# Shaping an antibody to a helix and loop on a MazG domain

The surface this antibody covered was a helical stretch, aromatic at one end and rich in glutamate at the other, and the loop that follows it. It belongs to a MazG nucleotide pyrophosphohydrolase domain protein from Sphingomonas. All structures and outcomes here are model predictions, untested by experiment.

Target: MNRKEHLMITAAEEAMEVGHRISKALRFGLTEVQPGQPLTNAERIIDEFHDLFVMMEMLREEGHLPYTSFVPGIEKTDAKREKVNRLMDTISRREGTLDD

Starting antibody Fv: VH: QVQLVESGGGVVRPGRSLRLSCAASGFTFSDNNMNWVRQAPGKGLEWVAYIGVDPNYIYYRDSVKGRFTISRDDSKNTLYLQMNSLRTEDTAVYYCARLNVSYTPRSYLPIGLDVWGLGTTVTVSS VL: DIVMTQSPLSLSVTPGEPASISCRSSQSLLLLNGYNYLDWYLQKPGHSPQLLIYLASRRASGVPDRFSGSGSGTEYTLKISRVEAEDVGVYYCMQHLDIPFTFGQGTKLEIK

The predicted pose of the binder on its target:
Amino acid sequence: MNRKEHLMITAAEEAMEVGHRISKALRFGLTEVQPGQPLTNAERIIDEFHDLFVMMEMLREEGHLPYTSFVPGIEKTDAKREKVNRLMDTISRREGTLDD
Amino acid sequence: QVQLVESGGGVVRPGRSLRLSCAASGFTFSDNNMNWVRQAPGKGLEWVAYIGVDPNYIYYRDSVKGRFTISRDDSKNTLYLQMNSLRTEDTAVYYCARLNVSYTPRSYLPIGLDVWGLGTTVTVSS
Amino acid sequence: DIVMTQSPLSLSVTPGEPASISCRSSQSLLLLNGYNYLDWYLQKPGHSPQLLIYLASRRASGVPDRFSGSGSGTEYTLKISRVEAEDVGVYYCMQHLDIPFTFGQGTKLEIK
């Protein structure tokens, strides 16, 4: 496995750790601190996201990804937020409840 | 020793073409993003083009887009700039430069343009 | 495009005296990883540019410790604690946060 592939696998692992910590937060609560650990699940989610961002920047800096800013523009951000809100509204209607 | 040497400059009339080459030695060329930077007589530095380690990632300054083509041949450790439809405002010294990331088991540093060539002069005049 | 603005554009310094050059960017060069993607280059008369400072404050290999860089976000400073004759040339700041990469106008340093 060459350096490029190592970086890509590490980035994938950091993305999986973000998901893993979100799952822990859903099971045990955002404010839960596991025995022997210094951080809450919420703080751990943020730490794993920072690790993912570092890996993505290494891939860009080393020329394995497009050389573009990872900060999305306001139009892309707004579109994603609208899509998520529409999906949640659709799910609420299918289940026969609307929370205001 | 790490070295970049440009060649292919010359004097040409507007509308003609030139091909610049940049020979790399002393480092693993295929692991490095590469750039062309130019400097008009008596003027400052101006970035021209970038090519990534993955050569599908190519960018140009707007004023040369569609006229210039950056490419690389990793088997020959050589960077190229094909310059078509040359204009008088393209008159400059052209440098190739390495955009480097330095890493060891204990450090990682995105350094910037750490190695520059000697430059090759392009003069476009009637 | 990120615009880089240097001041002063010309500087005349007595040998042994300090010098200071500023560089301002039209948008922040600081990313979430904590790095400022701002470099300083020196072009000595008749030579190619050479890297002096990268990531705003780190000295390149072989650069004397009389050179220091500071700043974050949109404002950066290069300082020379005691100017020597070999420091003559044109100093450029450059950002490599985003394409197109852009340079400041340059600051010409001369000895009085």
């Amino acid at each position: 496995m060459n350096r490029k592939e190592h970086l890509m696998i590490t980035a994938a692992e950091e993305a999986m750790e973000v998901g893993h910590r979100i799952s822990k937060a859903l099971r045990f609560g955002l404010t839960e601190v596991q025995p022997g650990q210094p951080l809450t699940n919420a703080e751990r989610i943020i730490d794993e996201f920072h690790d993912l961002f570092v890996m993505m920047e290494m891939l860009r800096e080393e020329g394995h990804l497009p050389y573009t800013s990872f900060v999305p523009g306001i139009e892309k951000t707004d579109a994603k937020r609208e899509k998520v809100n529409r999906l949640m509204d659709t799910i609420s209607r299918r289940e026969g409840t609307l929370d205001d | 020793q790490v070295q970049l040497v440009e060649s292919g400059g010359g004097v040409v009339r507007p509308g003609r073409s030139l091909r610049l080459s940049c020979a790399a030695s002393g480092f693993t060329f295929s692991d490095n993003n590469m750039n062309w930077v130019r400097q008009a007589p008596g003027k400052g530095l101006e970035w021209v083009a970038y090519i990534g380690v993955d050569p599908n990632y190519i960018y140009y300054r707007d004023s040369v887009k569609g006229r210039f083509t950056i490419s690389r041949d990793d088997s020959k450790n050589t960077l190229y700039l094909q310059m078509n439809s040359l204009r008088t405002e393209d008159t400059a010294v052209y440098y190739c430069a390495r955009l480097n990331v330095s890493y060891t088991p204990r450090s990682y540093l995105p350094i910037g343009l750490d190695v520059w060539g000697l430059g090759t002069t392009v003069t476009v005049s009637s | 495009d990120i615009v880089m603005t240097q001041s002063p554009l010309s500087l005349s310094v007595t040998p042994g005296e300090p010098a200071s050059i500023s560089c301002r960017s039209s948008q922040s060069l600081l990313l979430l990883n904590g790095y400022n993607y701002l470099d300083w280059y020196l072009q000595k008369p008749g030579h190619s540019p050479q890297l002096l400072i990268y990531l705003a404050s780190r000295r390149a290999s072989g650069v004397p410790d009389r050179f220091s860089g500071s700043g974050s976000g949109t404002e950066y400073t290069l300082k020379i604690s005691r100017v020597e004759a070999e420091d003559v040339g044109v100093y450029y700041c450059m950002q490599h946060l985003d394409i197109p990469f852009t340079f400041g106008q340059g600051t010409k340093l001369e000895i009085k």

HC and LC mark the antibody's heavy and light chains, and residues with neither label are the target's. Numbering is sequential along each chain.

## The heavy chain against the target loop

HC Tyr57→Trp replaced a ring that rested on target Leu65 and Pro66. The swap was predicted to benefit binding, and it entered the running best. Tryptophan kept both contacts and added a hydrogen bond to the His64 backbone, a plausible source of the gain. Elsewhere, LC Asp98 gained a bond to the Ser69 backbone.

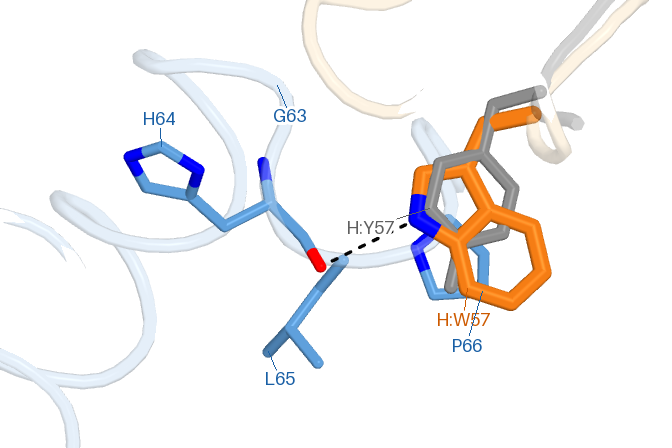
HC Tyr57→Trp, with the old side chain gray, the new one orange, and target His64, Leu65 and Pro66 blue. These views use one predicted model apiece and draw its polar contacts as dashes; a bond that most other predictions lack is treated as absent in the text.

The next candidate, HC Tyr50→Arg, changed a ring lying against Tyr67. It was modelled as a far looser binder than the running best. No reliable pose emerged, so it is only an inference that Tyr67 needed an aromatic neighbor here rather than a flexible, charged one.

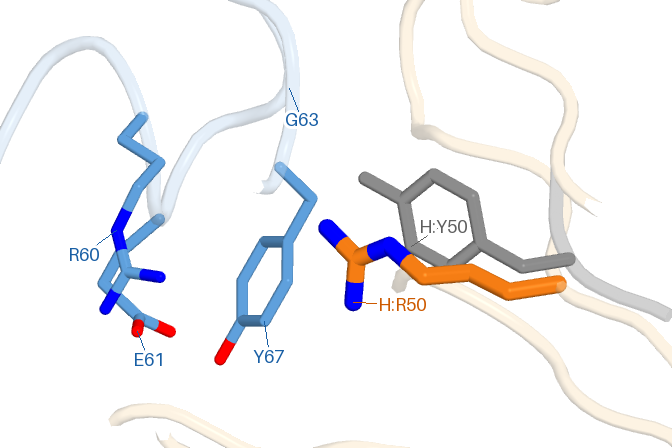
HC Tyr50→Arg near target Arg60, Glu61 and Tyr67.

## The light chain along the helix

LC Leu31 leaned on Glu57. When LC Leu31→Asn was introduced, predicted binding was essentially unchanged, and leucine stayed. Asparagine hydrogen-bonded to Glu57 and touched Phe53, apparently an even trade.

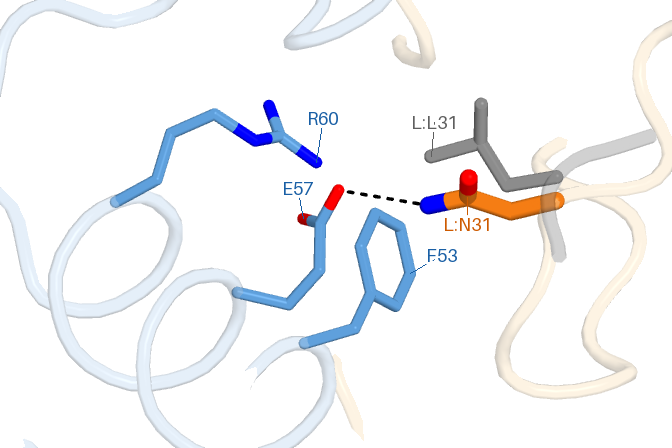
LC Leu31→Asn beside target Phe53 and Glu57.

LC Tyr37→Asn shortened a residue that lay against Glu61 and hydrogen-bonded to it. For computed binding, this was detrimental. Asparagine held no lasting contact with the target, probably because it could not span the gap.

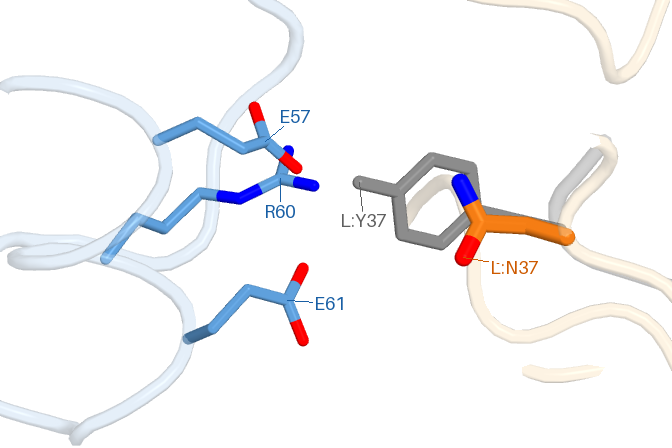
LC Tyr37→Asn with target Glu57, Arg60 and Glu61.

## Around the helix end and the loop

HC Trp57→Pro altered the residue bonded to the His64 backbone and resting on Leu65 and Pro66. The candidate was predicted to bind more loosely. Proline still touched Leu65 and Pro66 but could not donate the hydrogen bond. HC Asp54 also lost its backbone bond to Gly63, suggesting that proline reshaped the antibody loop.

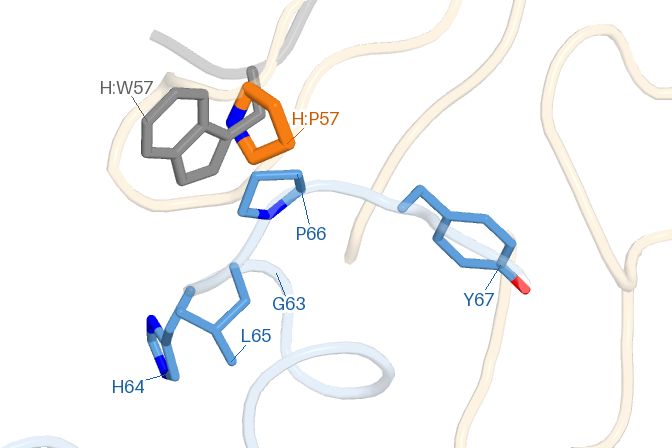
HC Trp57→Pro against target His64, Leu65 and Pro66.

LC Asp98 touched Ser69 and bonded to its backbone. With LC Asp98→Asn, modelled binding hardly moved, and the swap was not kept. Asparagine only grazed Ser69, so that bond probably contributed little.

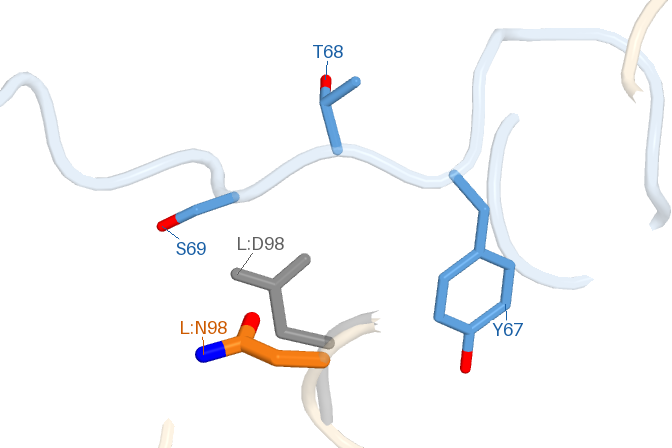
LC Asp98→Asn near target Thr68 and Ser69.

HC Tyr108→Asn removed a ring that contacted Met58 and Glu62 and hydrogen-bonded to Glu61 and Glu62. The predicted effect was detrimental. Asparagine kept the Met58 contact and bonded to Arg3, which apparently did not make up for losing both glutamates.

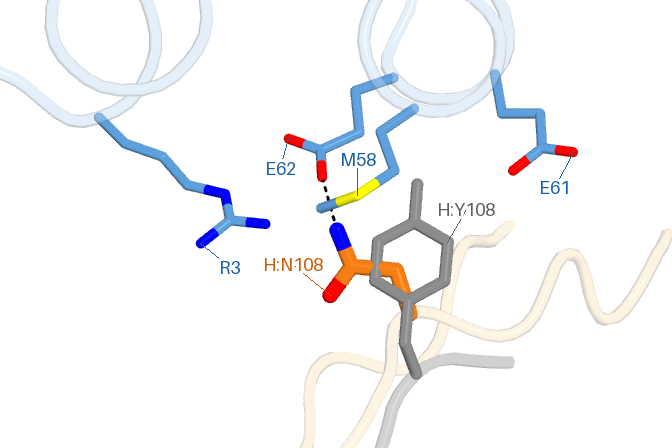
HC Tyr108→Asn among target Arg3, Met58, Glu61 and Glu62.

LC Ile99→Val trimmed a side chain nestled against Tyr67. The candidate was computed to bind about as tightly as the running best, which stayed as it was. Valine just brushed Tyr67 and Thr68, while HC Tyr59 picked up a contact with Thr68. The extra methyl group seemed dispensable.

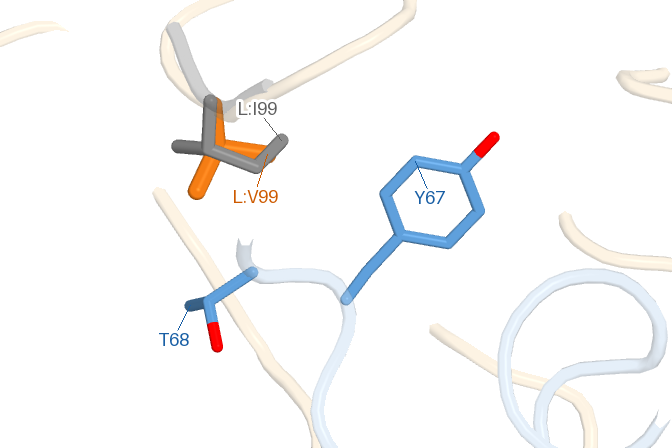
LC Ile99→Val beside target Tyr67 and Thr68.

HC Asp54→Gln + LC Leu31→Arg changed a backbone partner of Gly63 and a neighbor of Glu57, respectively. Together they weakened predicted binding. Glutamine lost the Gly63 bond, arginine brought its positive charge close to Arg60, and LC Leu97 lost its backbone bond to Arg60. Lost bonds or repulsion could explain the result, and neither swap can be singled out.

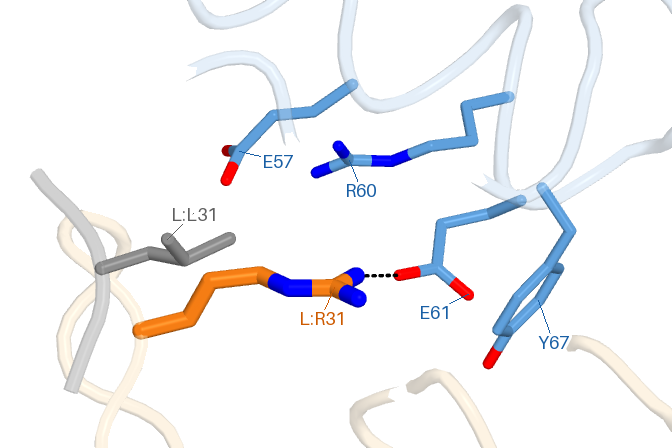
LC Leu31→Arg near target Glu57 and Arg60.

HC Asn33→Tyr enlarged a residue that hydrogen-bonded to the Glu61 backbone. The swap was severely detrimental in the model. No trustworthy pose was found, but a ring may simply have been too large for this spot.

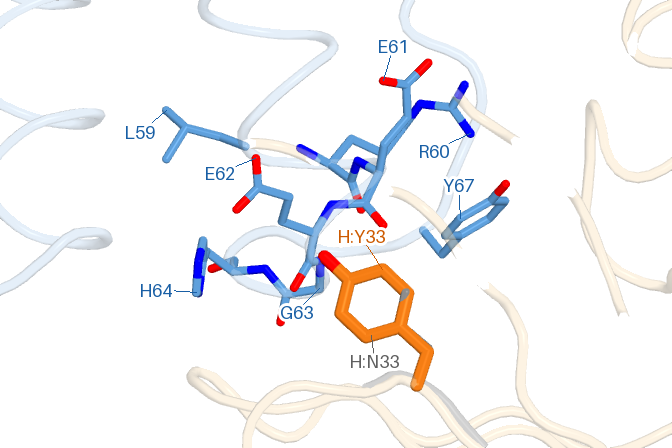
HC Asn33→Tyr laid onto the earlier design's pose, near target Glu61, Glu62 and Gly63.

HC Val53→Leu lengthened a side chain sitting on Gly63. Expected binding matched that of the running best, and valine stayed. Leucine touched His64 and made a backbone bond to Gly63, while HC Val101 lost contact with Glu62, perhaps cancelling any gain.

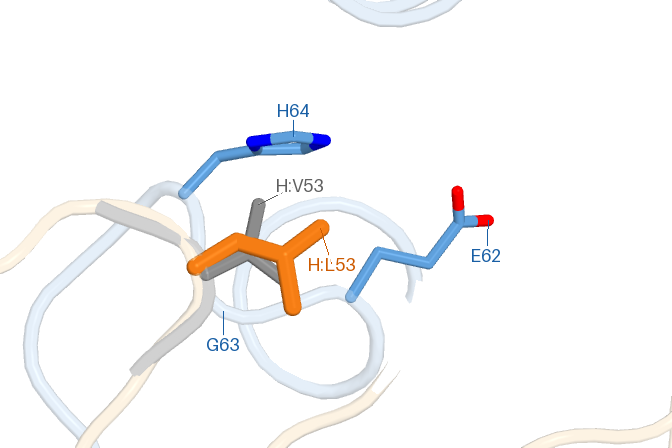
HC Val53→Leu beside target Gly63 and His64.

## The aromatic patches and the loop between them

LC Asn33→Ser + LC Ile99→Val shrank residues touching Phe53 and Tyr67, respectively. When the pair was introduced, predicted binding improved, and both swaps joined the running best. Serine lightly touched Phe53, Val54 and Glu57, and valine lay against Tyr67. Since valine alone had been neutral, serine or the combination was probably responsible, though the contacts did not show why.

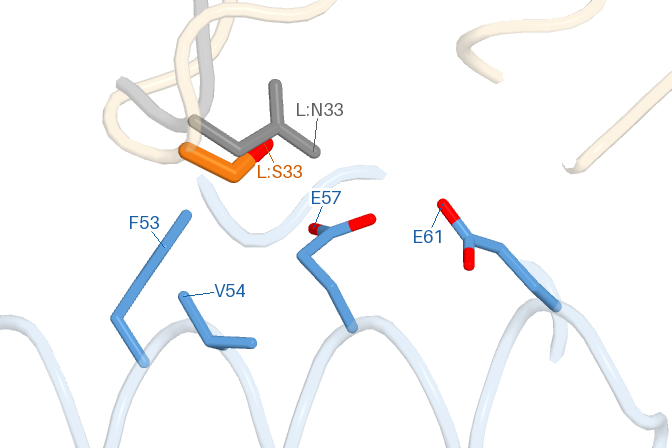
LC Asn33→Ser with target Phe53, Val54 and Glu57.

HC Val53→Asp + HC Trp57→Arg put charges where valine had met Gly63 and tryptophan had engaged His64, Leu65 and Pro66. For predicted binding, the pair was strongly detrimental. The complex could not be placed reliably. Charged groups may suit this partly nonpolar stretch poorly, but neither swap was tried alone.

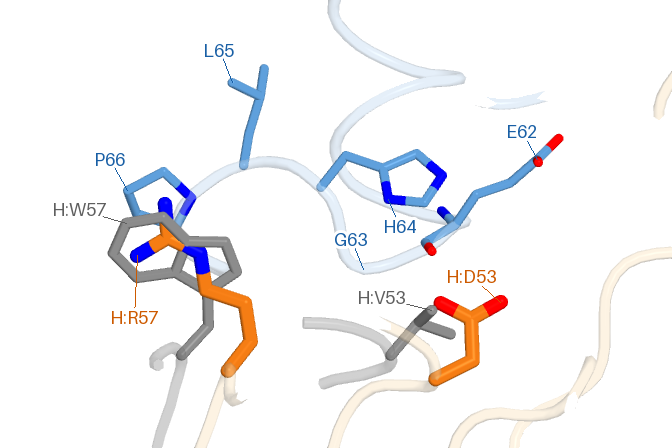
HC Val53→Asp + HC Trp57→Arg along target Glu62 to Pro66.

Next came LC Leu32→Phe + LC Ser33→Phe. The leucine had contacted Phe49, His50 and Phe53, while the serine skimmed Phe53, Val54 and Glu57. The candidate was modelled as a looser binder. LC Phe32 retained only Phe53, LC Phe33 covered His50, Phe53 and Val54, and HC Tyr59 lost its hold on Tyr67. The added bulk may have shifted the antibody away from the target loop.

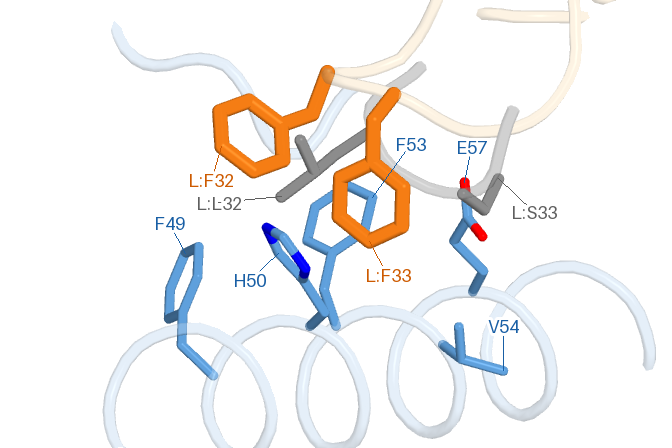
LC Leu32→Phe + LC Ser33→Phe near target Phe49, His50, Phe53 and Val54.

LC Leu32→Ile changed the branching of that same leucine beside Phe49, His50 and Phe53. Computed binding was left essentially unchanged, and leucine remained. Isoleucine touched only Phe53, suggesting that the other two contacts mattered little.

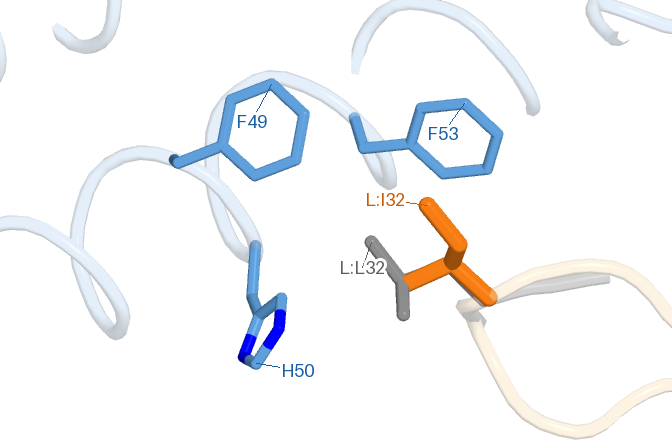
LC Leu32→Ile with target Phe49, His50 and Phe53.

## Where both chains meet Glu61 and Tyr67

HC Leu99→Asp + LC Phe101→Tyr altered two nonpolar neighbors of Tyr67. The pair was predicted to be detrimental. The new tyrosine still met Tyr67, but aspartate found no stable partner on the target. Making this pocket more polar may have been costly, though the two effects could not be separated.

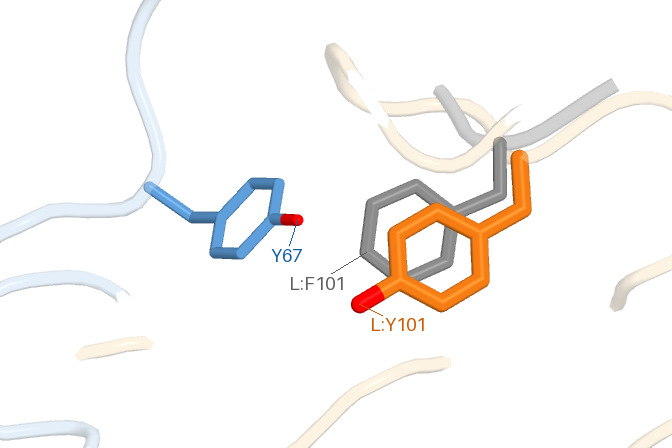
LC Phe101→Tyr beside target Tyr67.

HC Asn33→Asp kept the size of the residue bonded to the Glu61 backbone but made it acidic. The result was a looser predicted binder. Aspartate made only glancing contacts from Arg60 to Gly63, while HC Val101 lost both glutamates and HC Tyr108 its bond to Glu61. As tyrosine had also fared poorly, the position seemed to need a small, neutral hydrogen-bond donor.

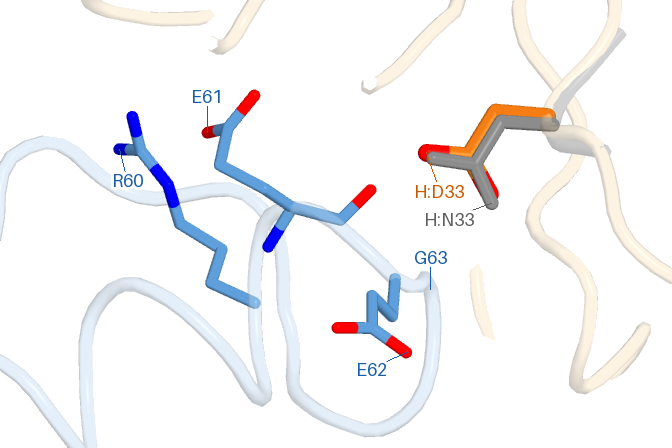
HC Asn33→Asp near target Glu61 and Glu62.

LC His96 hydrogen-bonded to Tyr67 through both backbone and side chain. When LC His96→Arg was introduced, predicted binding improved, and the candidate became the running best. Arginine kept the backbone bond and formed a salt bridge with Glu61. That charge pairing probably outweighed the losses, which included the bond from HC Tyr108 to Glu61.

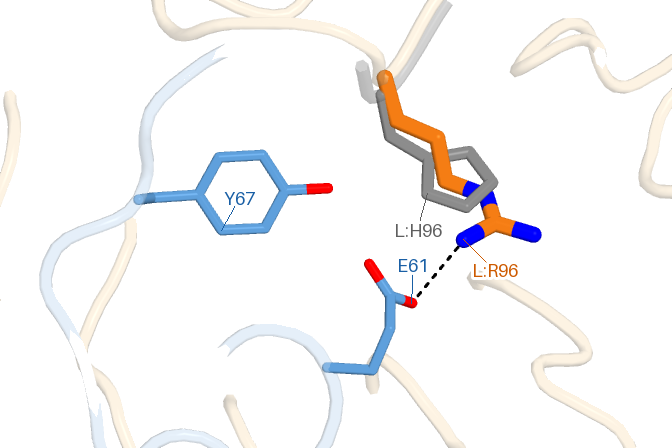
LC His96→Arg with target Glu61 and Tyr67.

## The whole interface

The best design overall carried HC Tyr57→Trp + LC Asn33→Ser + LC His96→Arg + LC Ile99→Val. It was predicted to bind far better than the start, with a confidently modelled interface in which LC Ser33 and LC Tyr37 both hydrogen-bonded to Glu57.

Final design: VH: QVQLVESGGGVVRPGRSLRLSCAASGFTFSDNNMNWVRQAPGKGLEWVAYIGVDPNWIYYRDSVKGRFTISRDDSKNTLYLQMNSLRTEDTAVYYCARLNVSYTPRSYLPIGLDVWGLGTTVTVSS VL: DIVMTQSPLSLSVTPGEPASISCRSSQSLLLLSGYNYLDWYLQKPGHSPQLLIYLASRRASGVPDRFSGSGSGTEYTLKISRVEAEDVGVYYCMQRLDVPFTFGQGTKLEIK

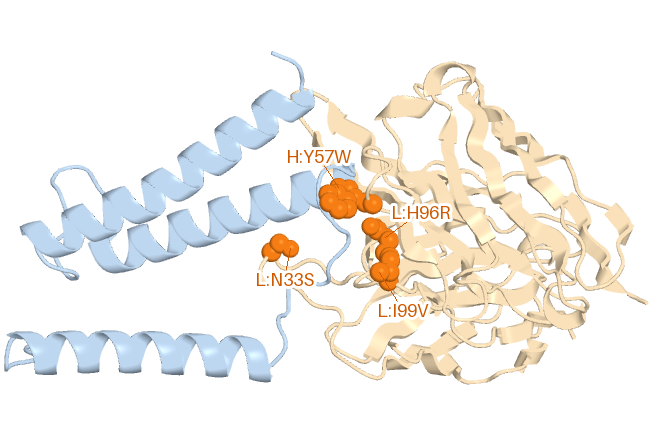
The final complex, with the target pale blue, the antibody pale orange and the changed side chains as orange spheres.

The predictions favored a binder built around target Tyr67 and the Glu61–Glu62 pair. Tyr67 suited aromatic and nonpolar neighbors, notably HC Tyr50. The glutamates suited a long positive side chain at LC 96, a tyrosine at HC 108 and a small neutral donor at HC 33. Tryptophan at HC 57 offered the loop both a broad face and a hydrogen bond, LC 37 appeared to need tyrosine's reach, and a small serine served well at LC 33.

Modest swaps at LC 31, LC 32, LC 98, LC 99 and HC 53 made little difference alone. What the predictions discouraged was shortening the hydrogen-bonding tyrosines, replacing loop-facing rings with arginine or proline, crowding the Phe53 patch with paired rings, and putting bulk or negative charge at HC 33.